Student: What chemical problem does this site on cystatin-C from Paralichthys olivaceus pose for a nanobody?

Tutor: It sets a helix rich in acidic side chains beside strands and a loop bearing proline, tryptophan and leucine. A binder has to cover greasy surface without stranding charged groups away from water. Every structure and binding outcome here comes from computation, with no measurement behind it.

Student: The target sequence is: NLVGAPRDINISEAQDALDFAVAKHNSGTNDMFLRQVAEVVRVQRQVVSGNKYIITVKMAKTPCRKDRVVNEVCEIHKDPALAQPYECTFSVWSRPWIPDLQLVGEKC

The starting nanobody is: QLQLVESGGGLVQAGGSLRLSCTASGSTYNAGWFRQGPGKEREFVAYIEWSDGSTYYADSVKGRFTISRDNAKNTLYLQMNSLKSEDTAVYYCAALARDPNFRTVWGKGTRVTVSS

Numbering runs sequentially along each chain, without an antibody scheme. What do N30Q and S54T do in the binder?

Tutor: They give a predicted loss. Both substitutions add a carbon while staying polar. Neither the start nor this candidate has a reliable placement on the target, so contacts cannot explain the difference. The start remains our reference, the best design so far, on which each candidate is built.

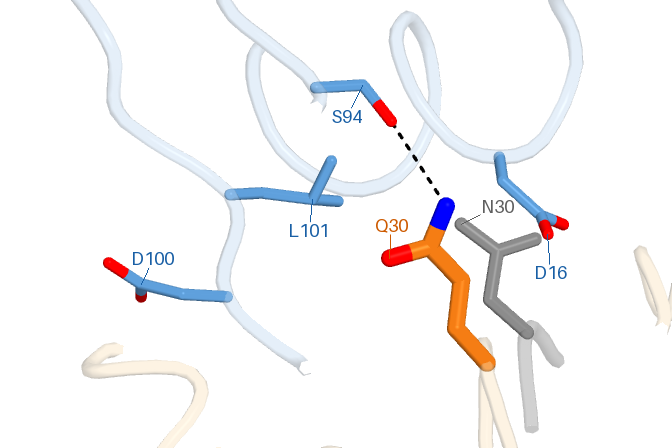
Binder substitution N30Q, with the old side chain gray, the new one orange, and target D16, S94, D100 and L101 blue. Only one of the repeated predictions is pictured each time, with dashes for its possible hydrogen bonds; the text goes by what most predictions agree on, which may be fewer bonds.

Student: What about Y29F, E49F and S54I?

Tutor: That is also a predicted loss. All three make the binder greasier, but no dependable pose emerges, and the reference stands.

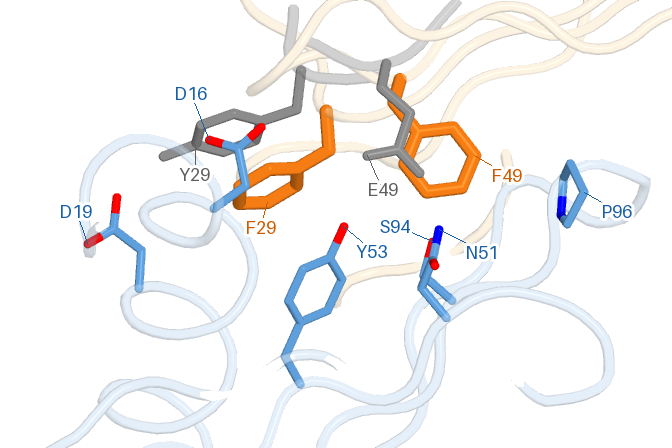
Binder E49F and Y29F with target D16, D19, Y53 and P96.

Student: And Y29F with E49R?

Tutor: Again the result is a predicted loss. Reversing a negative charge might seem to suit an acidic site, yet the docking stays too uncertain to interpret.

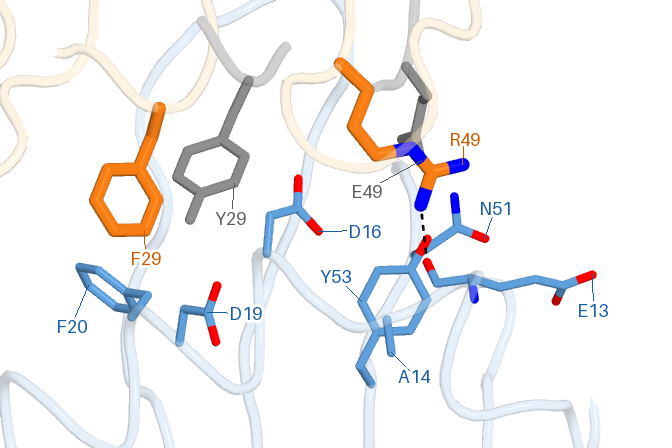
Binder E49R and Y29F with target E13, D16, D19 and Y53.

Student: How do Y47W, E49F and P100F fare?

Tutor: They bring a predicted loss against the start. The extra aromatic surface leaves the binding mode unresolved, so no contact can be blamed.

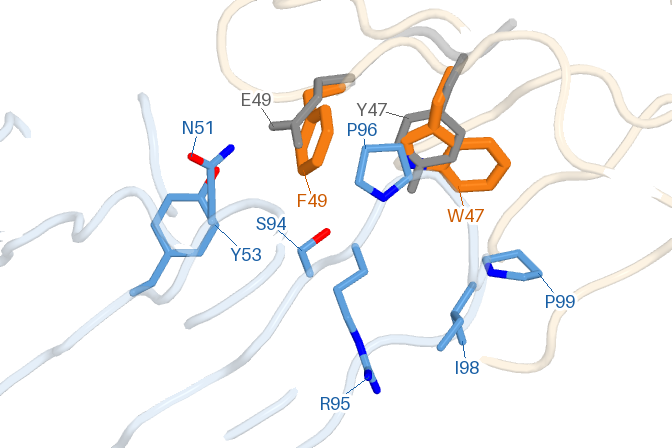
Binder Y47W and E49F with target N51, Y53, P96 and P99.

Student: What happens with S54T and F102M?

Tutor: A large predicted gain, making this the reference. The binder now has a defined pose, with its M102 lying against D16, D19, F20 and A23 of the target helix. Flexible methionine may fit that surface better than a rigid ring. Binder T54 makes no consistent contact, although the two substitutions arrive together and neither can take sole credit.

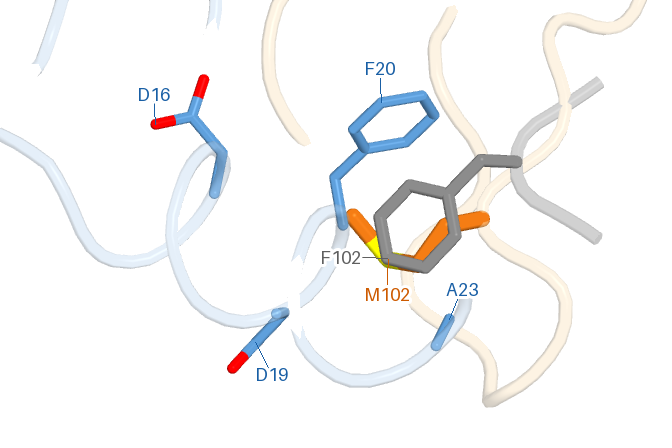
Binder F102M with target D16, D19, F20 and A23.

Student: From there, what do Y29F, Y47M and D52H do?

Tutor: They yield a predicted gain, and all are kept. Binder Y29 touches target Q15 and D16 and hydrogen-bonds to D19, whereas F29, lacking the hydroxyl, sits against target D19, F20 and L101. That greasier setting plausibly suits it. Binder M47 keeps the tyrosine's contact with target P96. Binder H52 reaches target E13, where aspartate has no regular partner and might be repelled.

The pose also shifts. Binder F34 meets target W97, and binder S51 replaces W50 against target Q15. Target D16 loses its earlier hydrogen bonds from binder N30 and W50 and gains one from the W50 backbone. Any of these changes could contribute.

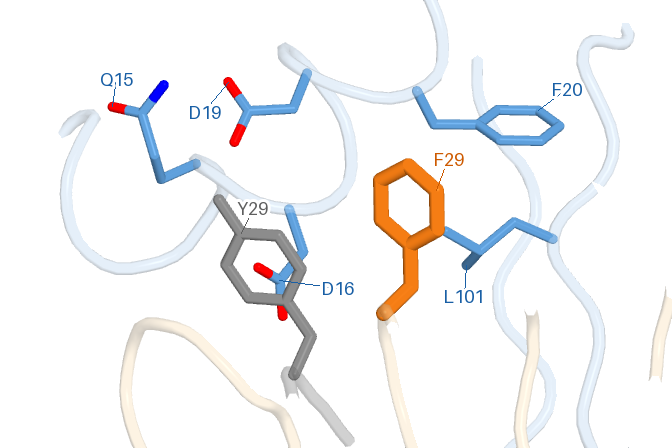
Binder Y29F with target Q15, D16, D19, F20 and L101.

Student: What comes of N30H and R103K?

Tutor: A predicted gain moves the reference forward with both. Binder N30 only grazes target D16, S94 and L101, while H30 rests against D16 and L101, suggesting that the ring fills the space better. Position 103 has no lasting target contact with either side chain. Elsewhere, binder F29 adds contact with target D16, binder R98 with target D19, and binder H52 hydrogen-bonds to the target's S12 backbone.

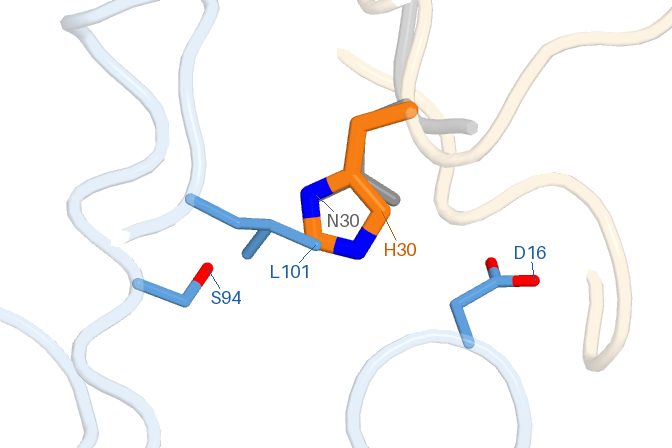
Binder N30H with target D16, S94 and L101.

Student: Suppose the substitutions are F29R, H30F and Y56E?

Tutor: The predicted loss is large, and the pose becomes unreliable. In the reference, binder F29 and H30 cover the target around D16 and L101, and binder Y56 leans on target P96. Exchanging two of those rings for charges may spoil the fit, as might losing histidine's polarity.

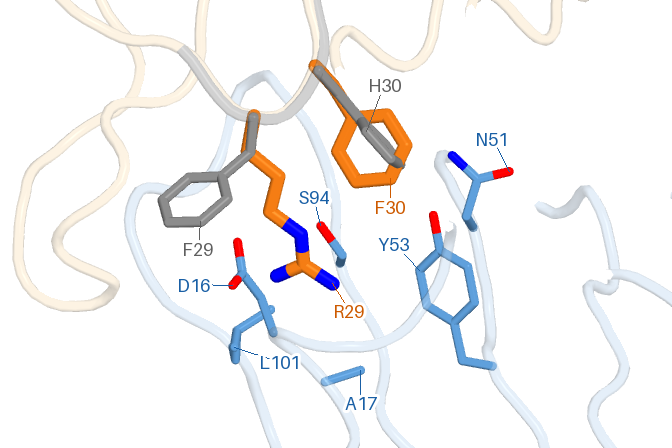
Binder F29R and H30F with target D16, Y53 and L101, the old binder overlaid on the new pose.

Student: How about W50H, H52D and M102I?

Tutor: They produce a large predicted loss, with no trustworthy placement. The reference uses binder W50's backbone to bond to target D16, binder H52 to meet target S12 and E13, and binder M102 to cover target F20, A23 and K24. An aspartate near E13 could be repelled, but three contact points change at once.

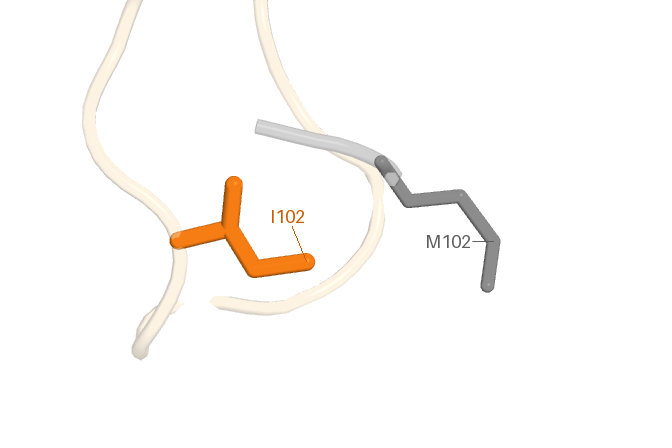
Binder M102I, the old binder overlaid on the new pose, with no target residue near enough to draw.

Student: And F29K, R98N and T104R?

Tutor: This candidate shows a large predicted loss, despite keeping a pose. Binder K29 forms a salt bridge with target D19 but gives up the ring's contacts with D16, F20 and L101. Binder N98 loses arginine's bridges to target D16 and D19. Binder R104 bridges to target D100 and still touches P99, without threonine's hydrogen bond to that proline's backbone. Other contacts rearrange, and binder E49 loses its bond to target Y53. The new charge pairs apparently cannot repay what is surrendered.

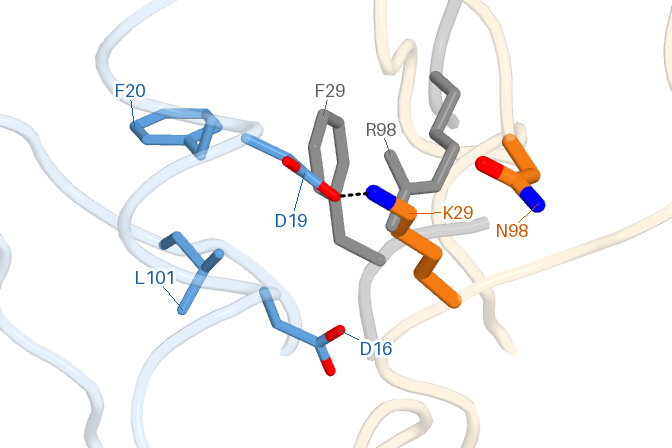
Binder F29K and R98N with target D16, D19, F20 and L101.

Student: What do F29L, H52Y and M102E give?

Tutor: A predicted gain, so all three enter the reference. Binder L29 retains target D16 and F20 while releasing D19 and L101. Binder Y52 lies against target S12 and E13 without histidine's hydrogen bond. Binder E102 has no stable contact, but binder P100 takes over target A23 and K24 from the methionine.

Binder A94 and L96 also lose touch with target P99 and D100, respectively, and binder R98 loses its bridge to target D16. With so much given up, the contacts do not readily explain the gain.

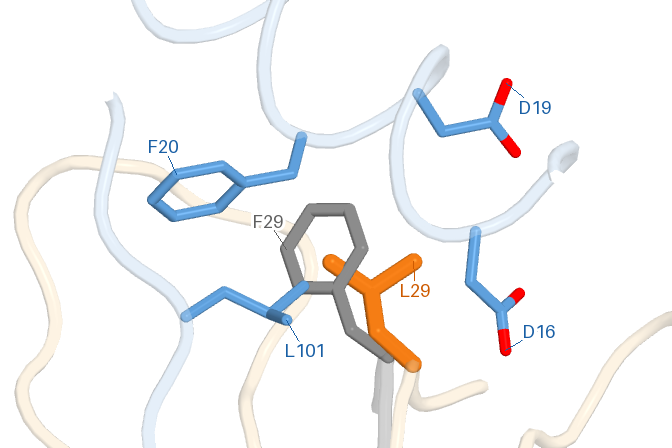
Binder F29L with target D16, D19, F20 and L101.

Student: Where do T28V, L29Y and Y52D lead?

Tutor: To a large predicted loss and an uncertain pose. Binder T28 has no regular target partner to lose. The other substitutions put a bulkier, more polar group where leucine meets target F20, and an acid where tyrosine meets target E13. Either could be responsible.

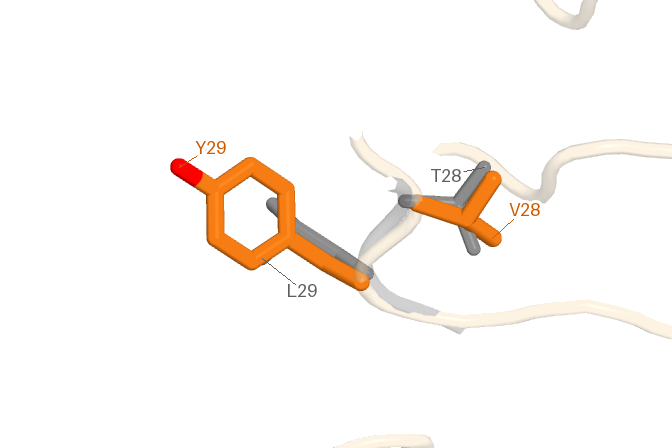
Binder L29Y and T28V, the old binder overlaid on the new pose, with no target residue near enough to draw.

Student: What about H30N, M47Y and Y52D?

Tutor: Restoring those starting residues causes a large predicted loss. No credible pose replaces the reference, where binder H30 meets target D16 and L101, binder M47 meets target P96, and binder Y52 meets target S12 and E13. The shorter side chains at 30 and 52 may leave those surfaces poorly covered.

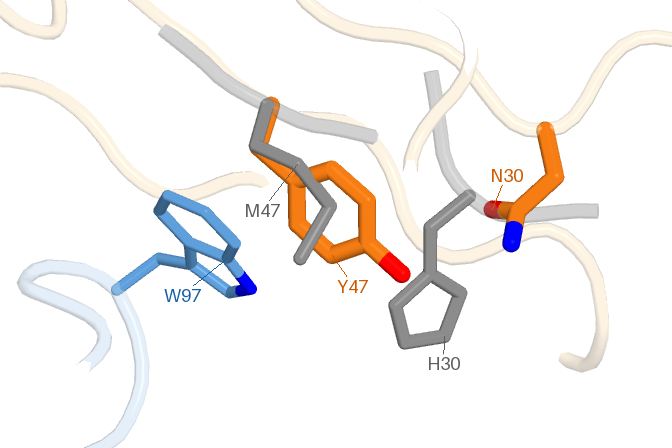
Binder H30N and M47Y with target W97, the old binder overlaid on the new pose.

Student: And L29Y, M47Y and Y52D?

Tutor: Another large predicted loss, again without a settled pose. Every candidate that reintroduces binder D52 fares badly, consistent with repulsion from target E13, but that substitution never comes alone. Binder Y29, Y47 and D52 also coexist in an earlier reference with a defined pose, so their effect probably depends on the surrounding sequence.

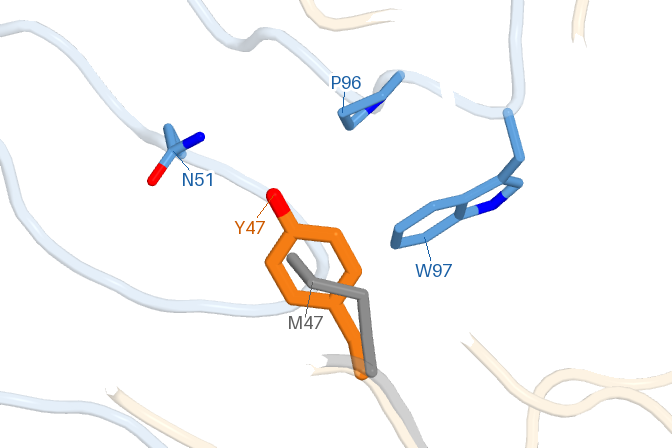
Binder M47Y with target N51, P96 and W97, the old binder overlaid on the new pose.

Student: How does the candidate with H30L, L96T and R98K compare?

Tutor: It suffers a large predicted loss and cannot be placed reliably. Besides replacing the histidine ring, it alters binder L96, which covers target F20 and L101, and binder R98, which pairs with target D19. Threonine offers less greasy surface, and lysine keeps the charge without arginine's broad hydrogen-bonding group. Each could matter.

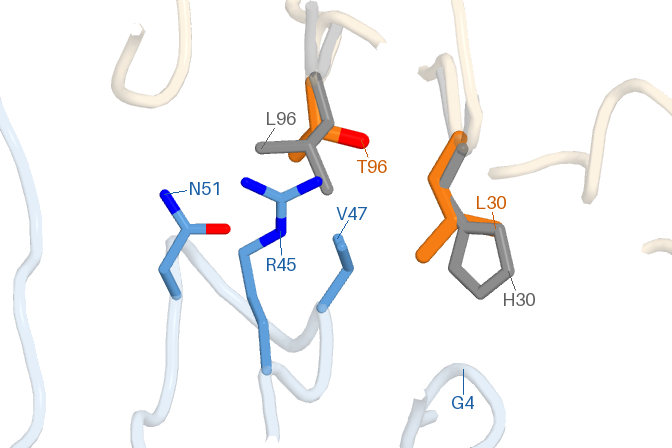
Binder L96T and H30L with target G4, R45, V47 and N51, the old binder overlaid on the new pose.

Student: What is the effect of L29N, E49K and Y56W?

Tutor: A large predicted loss, with the docking unresolved. In the reference, binder E49 hydrogen-bonds to target Y53, while binder Y56 bonds to target N51 and touches P96. Lysine cannot accept a hydrogen bond as glutamate does, tryptophan lacks the hydroxyl, and asparagine is probably a poorer neighbour than leucine for target F20.

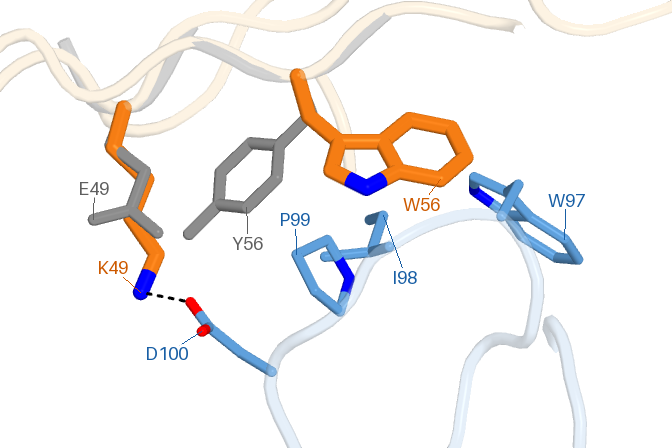
Binder Y56W and E49K with target W97, I98, P99 and D100, the old binder overlaid on the new pose.

Student: What follows from L29N, H30R and Y52S?

Tutor: Here too the predicted loss is large, and no clear pose remains. Arginine might complement target D16, but the candidate removes a leucine and two rings that cover target S12, E13, D16, F20 and L101. Lost packing is a plausible cause.

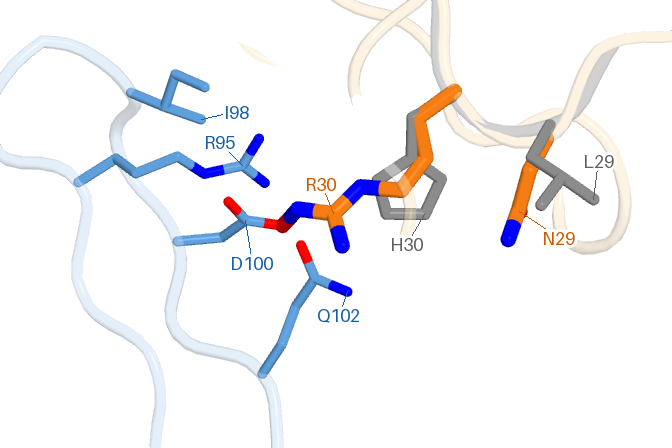
Binder H30R and L29N with target R95, I98, D100 and Q102, the old binder overlaid on the new pose.

Student: And M47W with W50V?

Tutor: The pair gives a large predicted loss, though a pose survives. Binder W47 touches target P99 as well as P96, and binder V50 preserves the backbone bond to target D16. Binder R98 regains its bridge to D16, but binder S51 leaves target Q15, and binder L96 trades target F20 for D100. That exchange of a greasy partner for a charged one may be costly, though the contacts do not single out either substitution.

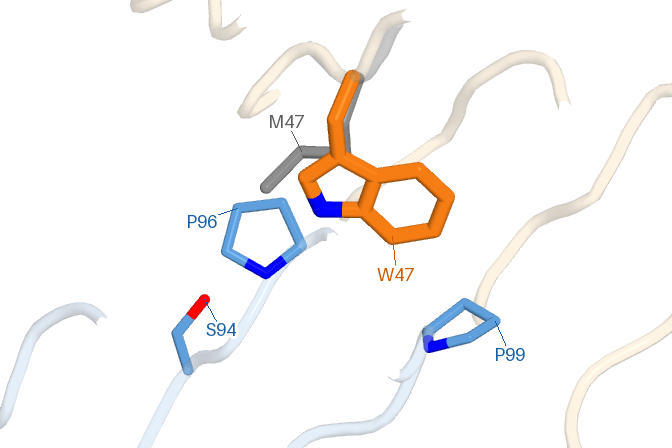
Binder M47W with target S94, P96 and P99.

Student: Which design comes out best overall?

Tutor: The reference carrying Y29L, N30H, Y47M, D52Y, S54T, F102E and R103K, a large predicted gain over the start with a confidently modelled interface. Its sequence is: QLQLVESGGGLVQAGGSLRLSCTASGSTLHAGWFRQGPGKEREFVAMIEWSYGTTYYADSVKGRFTISRDNAKNTLYLQMNSLKSEDTAVYYCAALARDPNEKTVWGKGTRVTVSS

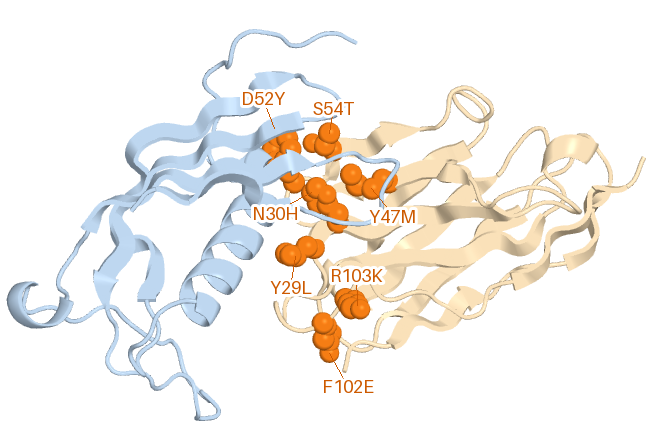
The final complex, with the target pale blue, the binder pale orange, and side chains that differ from the start as orange spheres.

Student: So what does this target want from a binder?

Tutor: Around target D16, F20 and L101, the predictions favor nonpolar side chains at binder positions 29 and 96, leucine in the best design, with histidine at 30. Beside target S12 and E13, they favor a polar ring at binder 52, either tyrosine or histidine. Binder F34, F44, M47 and W106 cover the target loop's P96, W97 and P99, while binder P100 covers target A23 and K24.

Polar contacts complete the modelled interface: binder R98 pairs with target D19, binder S51 and the W50 backbone bond to target D16, and binder E49, Y56 and T104 bond to target Y53, N51 and the P99 backbone, respectively.

The predictions favor avoiding aspartate at binder 52, charged or small polar residues at 29, and tryptophan at 47 combined with valine at 50. They also discourage sacrificing existing packing for new salt bridges. Because the substitutions all come in groups, these preferences apply most securely to the combinations seen.